Engineer: The target is the Rap1a immunity protein domain-containing protein from Luteibacter rhizovicinus.

Target sequence: MIDGPTGHDLVSSCTYAVRFNEDEATVQKDNYMDAMYCMGVMDGLTDANEAVRREDPKRAFFCLPNEGIKTWLVAKVIVDFSKSRPDLLTLQEIQYAILALASAYPCTTRG

Starting minibinder: PSKSAQEYVEKLLKRAAKDGFSDEQLNDLVNKFMAGHPKGIRENDAFLELVKTDPEARRLLDEVRGLLQ

The predicted pose of the binder on its target:
Amino acid sequence: MIDGPTGHDLVSSCTYAVRFNEDEATVQKDNYMDAMYCMGVMDGLTDANEAVRREDPKRAFFCLPNEGIKTWLVAKVIVDFSKSRPDLLTLQEIQYAILALASAYPCTTRG
Amino acid sequence: PSKSAQEYVEKLLKRAAKDGFSDEQLNDLVNKFMAGHPKGIRENDAFLELVKTDPEARRLLDEVRGLLQ
Repeated sequence: MIDGPTGHDLVSSCTYAVRFNEDEATVQKDNYMDAMYCMGVMDGLTDANEAVRREDPKRAFFCLPNEGIKTWLVAKVIVDFSKSRPDLLTLQEIQYAILALASAYPCTTRG
Repeated sequence: PSKSAQEYVEKLLKRAAKDGFSDEQLNDLVNKFMAGHPKGIRENDAFLELVKTDPEARRLLDEVRGLLQ
């Protein structure tokens, strides 16, 4: 068993983050911590990747749109990827998130 | 934090306040966001280093990128 948070744990947290934006009434107070955690991780992850991308585009894991993306939509990518790749849910949560975002926002050029 | 994340956090805190969260509980919510934010940064950097040196990590990343072709 992998110690620490997995892709499964992240998807669970991010489900509440997405739901708060899409159907706020269904999110109860017991779930606010999970929503906050997911949003923090997504914001930090995208900030780090964009910093790497600015320095050396070849090293970025994923290539977000130039106009940006709402942080809750990043969380939605995390949740949606579990539908096509449930086999990856046992990965460490950030490894899982990077793969999800690389799939949704590929860097199509090498130069 | 990004403007998008800040707006979301403010909206959630307002909802929690309406649900009766004390100032301490609201601070706990902010702290949870702040716990996640540096973790996202730190582990991204760690994974970048891992991909450089670990063939399995590199292979997993290449596998996902291959699905896009």

Analyst: All structures and binding outcomes here are computed, not measured.

Engineer: Should the binder mutations L to K at position 26 and L to M at position 29 go into affinity maturation?

Analyst: Yes, they are predicted to boost binding. Both are in helix 2, where position 26 makes no lasting target contact either way. Methionine at 29 lies against the target's Y32, M33 and M36, as leucine did. Its flexibility may suit that hydrophobic patch, but the contacts don't settle why the pair helps. This variant becomes the parent sequence.

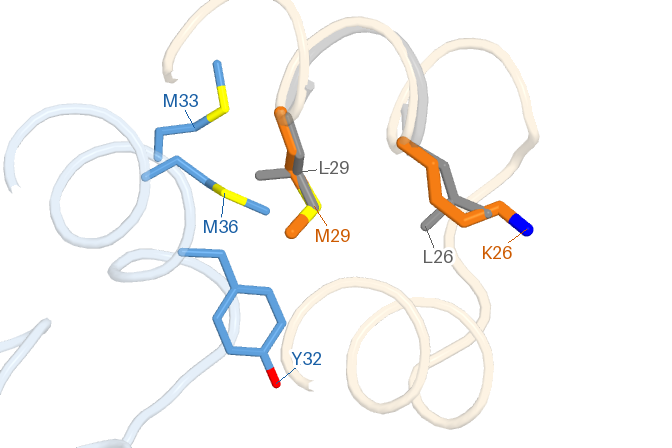
L to M at 29 and L to K at 26 with target Y32, M33 and M36; old side chains are gray, new ones orange and target residues blue. These views use one predicted model apiece and draw its polar contacts as dashes; the text counts only contacts that most of the models share.

Engineer: Say we add S to N at position 2 and E to I at position 43. Gain, loss or no real change?

Analyst: A large predicted loss. Asparagine in the opening loop keeps serine's hydrogen bonds to target D43 and T71. In helix 2, isoleucine trades glutamate's contact with target I94 for L45 and I98, while binder N44 loses target L45. The branched side chain may disturb its neighbours.

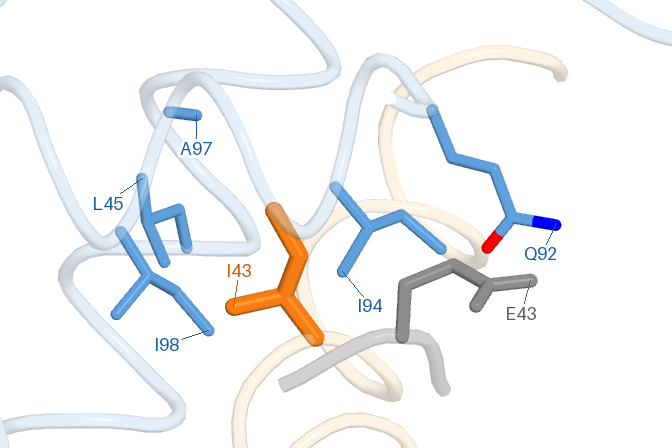
E to I at 43, with target L45, I94 and I98.

Engineer: Do F to H at position 33 and I to N at position 41 give the target a stronger partner?

Analyst: No, a far weaker one in the model, and the binder shifts. Histidine adds hydrogen bonds to the backbone of target M36 and G40 but loses phenylalanine's contact with D43. Asparagine abandons isoleucine's packing against target G44 and A48. This face of helix 2 probably needs nonpolar coverage more than extra hydrogen bonds.

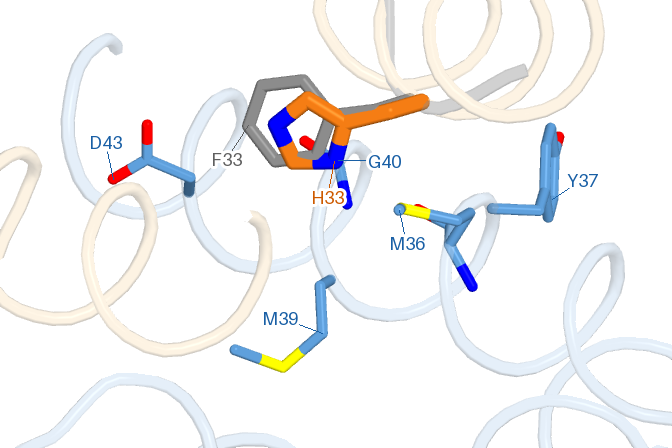
F to H at 33, with target M36, M39, G40 and D43.

Engineer: Is complex formation favoured or disfavoured by Y to R at position 8 with F to M at position 33?

Analyst: Strongly disfavoured, by prediction. Tyrosine in helix 1 covers target A17, F20, M39 and W72; arginine keeps only M39 and hydrogen-bonds to N21. Methionine at 33 holds target M36 and G40 but loses M39 and D43. Removing both rings likely leaves this surface poorly filled.

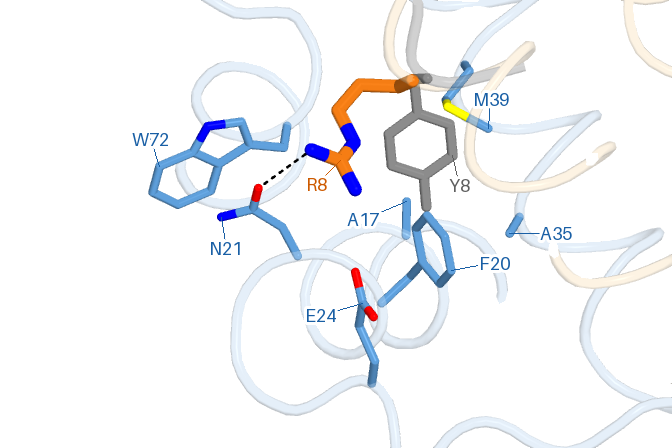
Y to R at 8, with target A17, F20, N21, M39 and W72.

Engineer: Are D to N at position 28 and L to F at position 60 worth taking into maturation?

Analyst: No, they are expected to undermine binding badly. Position 28 only grazes target M33 either way. In helix 3, phenylalanine keeps target L99 but swaps L91 for Q95, and binder E63 loses its salt bridge to target R85. The larger ring may unseat that helix.

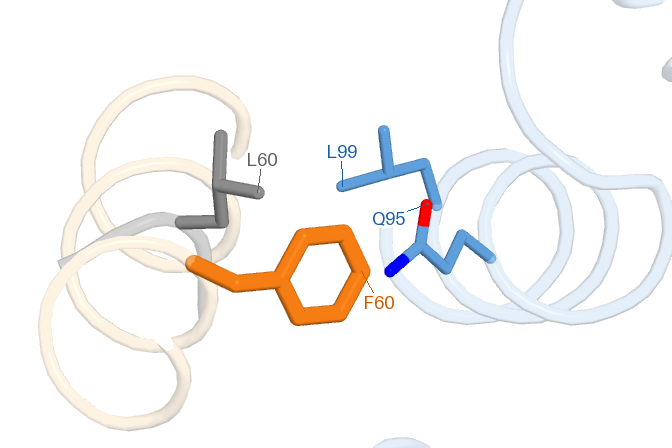
L to F at 60, with target Q95 and L99 and the old binder overlaid on the new pose.

Engineer: Suppose we introduce G to A at position 40 and E to D at position 63. Gain or loss?

Analyst: A predicted gain. Glycine in helix 2 only brushed the target, whereas alanine's methyl group settles against target V41, G44 and L45. It plausibly fills a small hollow, and alanine also favours helices. Aspartate keeps the salt bridge to target R85, and neighbouring binder V64 now reaches target F81. Neither mutation can be credited alone, and both join the parent sequence.

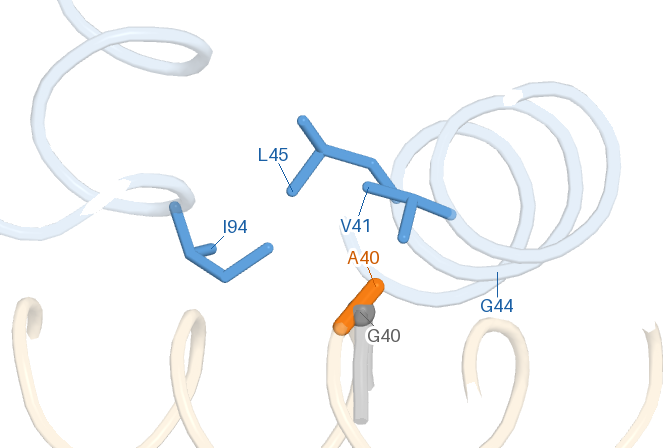
G to A at 40, with target V41, G44, L45 and I94.

Engineer: Would L to M at position 12 and K to R at position 39 make a stronger partner?

Analyst: No, a roughly equivalent one in the prediction. Methionine keeps leucine's contacts with target F20, Y32 and M36 and adds A35. Arginine repeats lysine's hydrogen bond to target Y37 and salt bridge to E93. Both preserve the original chemistry, and the parent sequence stays.

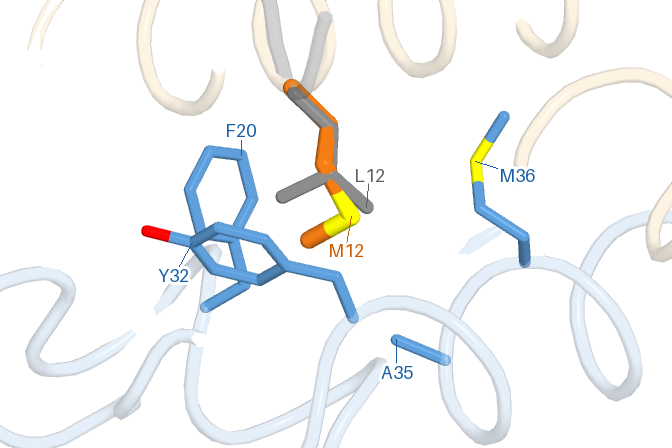
L to M at 12, with target F20, Y32, A35 and M36.

Engineer: How does complex formation respond to P to Y at position 1 and A to Y at position 40?

Analyst: It is predicted to be heavily disfavoured. Position 1 stays marginal, skimming target D43. Tyrosine at 40 loses alanine's fit against target V41, G44 and L45, and binder H37 loses its hydrogen bonds to target G40 and D47. The ring is probably too big for a place where the helices run so close.

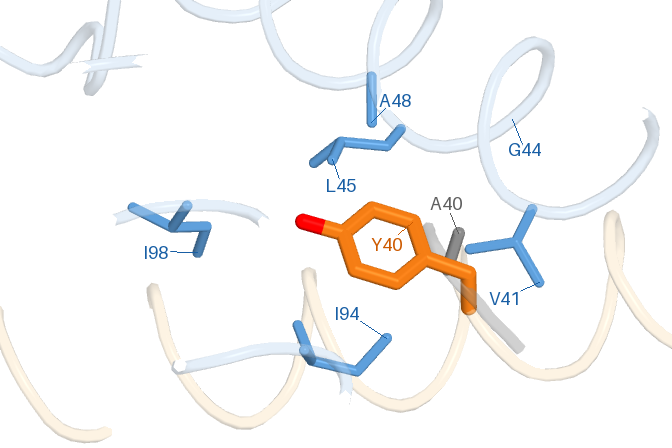
A to Y at 40, with target V41, G44, L45 and I94.

Engineer: Should maturation include D to N at position 28 with N to D at position 44?

Analyst: No, modelled binding falls sharply. Position 28 loosens from target M33. Asparagine at 44 sat among target L45, A48, F61 and I98, while aspartate hardly reaches A48. A charge is likely costly in that nonpolar setting, although the mutation at 28 appears in both this loss and an earlier one and may contribute.

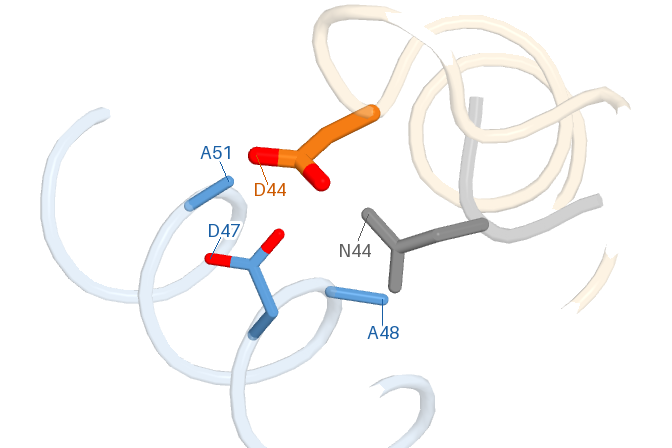
N to D at 44, with target D47, A48 and A51 and the old binder overlaid on the new pose.

Engineer: Say we engineer in L to V at position 12 and A to V at position 40. What happens to binding?

Analyst: A large loss is predicted. Valine at 12 still meets target F20, Y32 and M36. At 40 it keeps only target G44, and binder H37 again loses its bonds to target G40 and D47. Together with the tyrosine result, this suggests little room beyond a methyl group at 40.

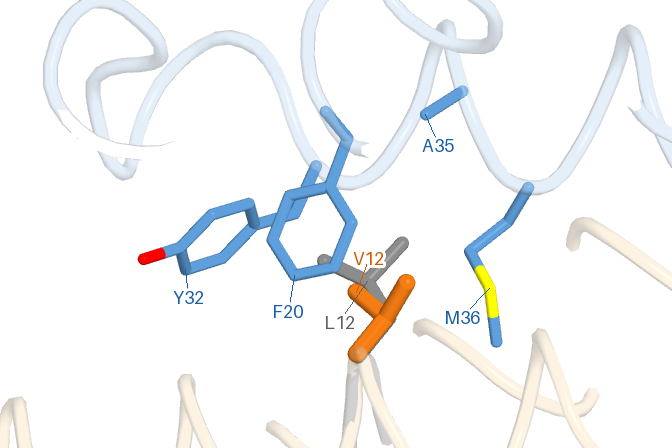
L to V at 12, with target F20, Y32 and M36.

Engineer: Does the target get a stronger partner from Y to W at position 8 and N to L at position 44?

Analyst: No, the two are predicted to be about equal. Tryptophan loses target W72 and the hydrogen bond to A17's backbone, but adds A35, M36 and a hydrogen bond to N21. Leucine keeps asparagine's contacts and adds target N49. An aromatic at 8 and an uncharged residue at 44 seem acceptable, though their effects could cancel. The parent sequence is unchanged.

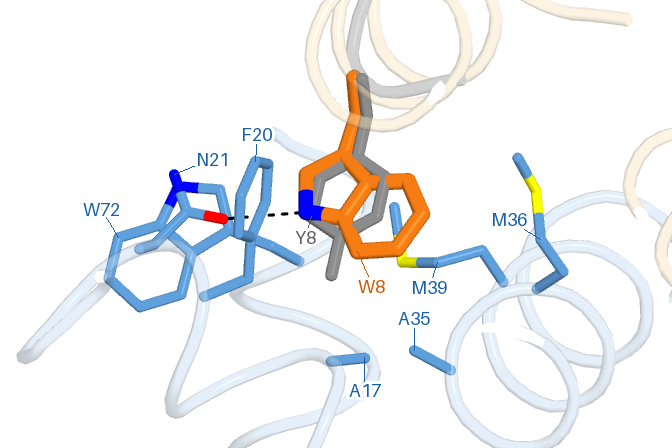
Y to W at 8, with target A17, F20, N21, M36 and W72.

Engineer: Do R to Y at position 15 and E to R at position 43 favour the complex or disfavour it?

Analyst: They strongly disfavour it in the model. Arginine in helix 1 hydrogen-bonds to target Y32 and the backbone of E24 and V27. Tyrosine rests against F20 and E24 but makes none of those bonds, presumably lacking arginine's reach and multiple donors. At 43, the new arginine loses target I94 and finds no lasting replacement.

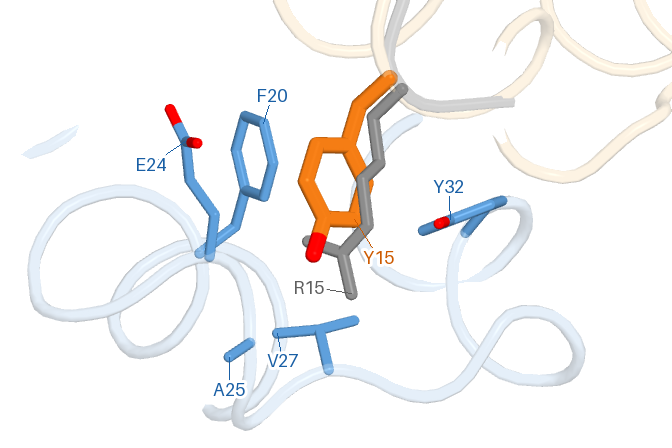
R to Y at 15, with target F20, E24, V27 and Y32.

Engineer: Do I to L at position 41 and L to P at position 60 belong in the maturation round?

Analyst: No, predicted binding suffers greatly. Leucine at 41 keeps target A48 but loses G44. Proline gives up target L91 and L99 entirely and, lacking a backbone NH, may also distort helix 3.

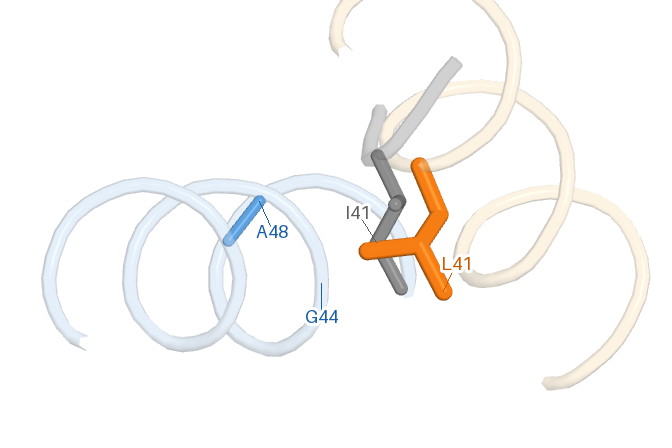
I to L at 41, with target G44 and A48.

Engineer: With H to S at position 37 and E to W at position 43, do we gain or lose?

Analyst: We lose heavily, by prediction. Histidine lies against target G40, D43 and G44 and hydrogen-bonds to D43 and D47. The much shorter serine retains only the backbone bond to G40. Tryptophan adds target I98 to I94, but binder I41 loses its packing, so the extra bulk may displace helix 2.

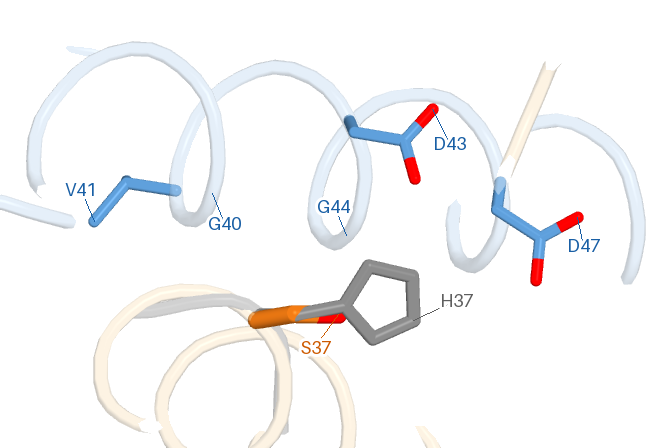
H to S at 37, with target G40, D43, G44 and D47.

Engineer: Is the binder a stronger partner with R to F at position 15 and I to S at position 41?

Analyst: No, it is predicted to be weaker. Phenylalanine, like tyrosine, touches target F20 and E24 without arginine's hydrogen bonds. Serine only skims target G44 and A48, which isoleucine covered. Either loss could account for the decline.

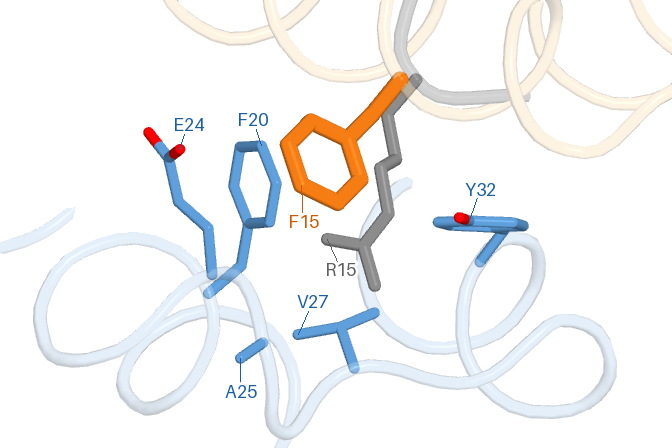
R to F at 15, with target F20, E24, V27 and Y32.

Engineer: Is complex formation helped or hindered by S to L at position 4 and E to Y at position 43?

Analyst: Greatly hindered, in the prediction. Leucine touches target I69 and K70 but cannot replace serine's hydrogen bond to the T71 backbone, and binder S2 loses its bond to T71 too. Tyrosine keeps target I94 and adds Q92. Every replacement at 43 has accompanied a large loss, though always alongside another mutation.

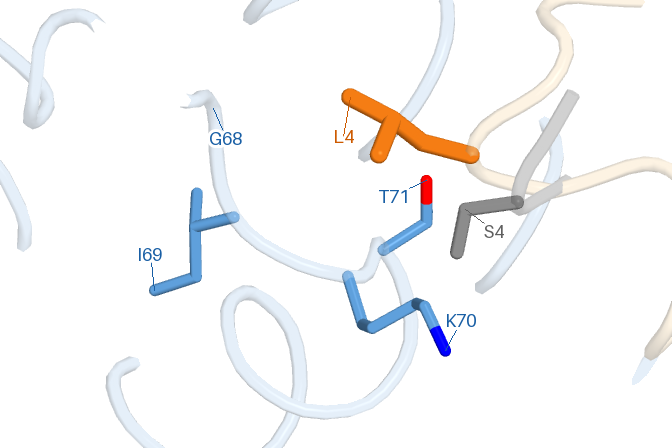
S to L at 4, with target I69, K70 and T71.

Engineer: Should A to E at position 5 and R to K at position 65 go into maturation?

Analyst: No, they are expected to weaken binding. Glutamate keeps alanine's contacts but puts a negative charge beside target D43, and binder S2 loses its hydrogen bonds to target D43 and T71. Repulsion is a plausible cause. Lysine at 65 touches target A102 but drops arginine's hydrogen bonds to the backbone of A60 and F61.

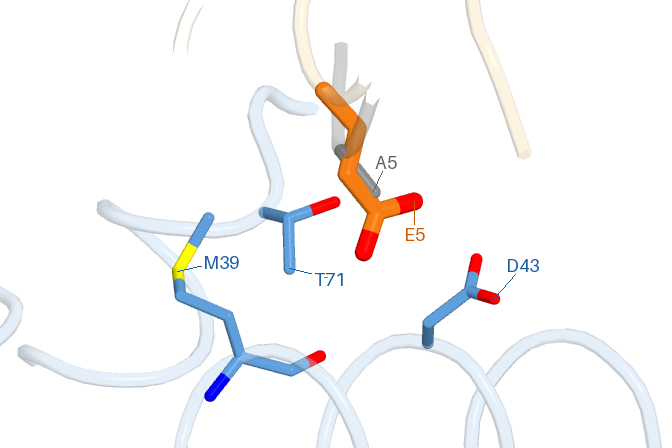
A to E at 5, with target M39, D43 and T71.

Engineer: Which design is best overall?

Analyst: The parent sequence with K26, M29, A40 and D63, which is predicted to bind far better than the start and has a confidently modelled interface.

Its sequence: PSKSAQEYVEKLLKRAAKDGFSDEQKNDMVNKFMAGHPKAIRENDAFLELVKTDPEARRLLDDVRGLLQ

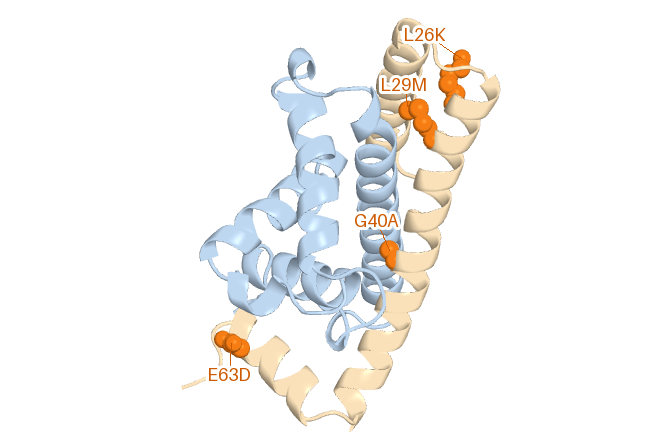
The final complex, with the target pale blue, the binder pale orange and side chains that differ from the start as orange spheres.

Engineer: What does this target want from a binder?

Analyst: Because mutations come in pairs, single-position preferences are inferences. The predictions favour nonpolar coverage of the target surface from F20 to M39, with binder aromatics at 8 and 33, leucine or methionine at 12, and methionine at 29. Along helix 2 they favour alanine at 40, isoleucine at 41, an uncharged residue at 44 and the original glutamate at 43. In helix 3, leucine at 60 covers target L91 and L99.

The favoured polar anchors on the binder are S2 and S4 near target T71, H37 against target D43 and D47, and arginines at 15 and 65 reaching the target backbone. A positive residue at 39 pairs with target E93, and a negative one at 63 with target R85.

The predictions argue against bulk at 40, negative charge at 5 or 44, polar replacements at 33 or 41, phenylalanine or proline at 60, and trading the hydrogen bonds at 4 or 15 for hydrophobic contact.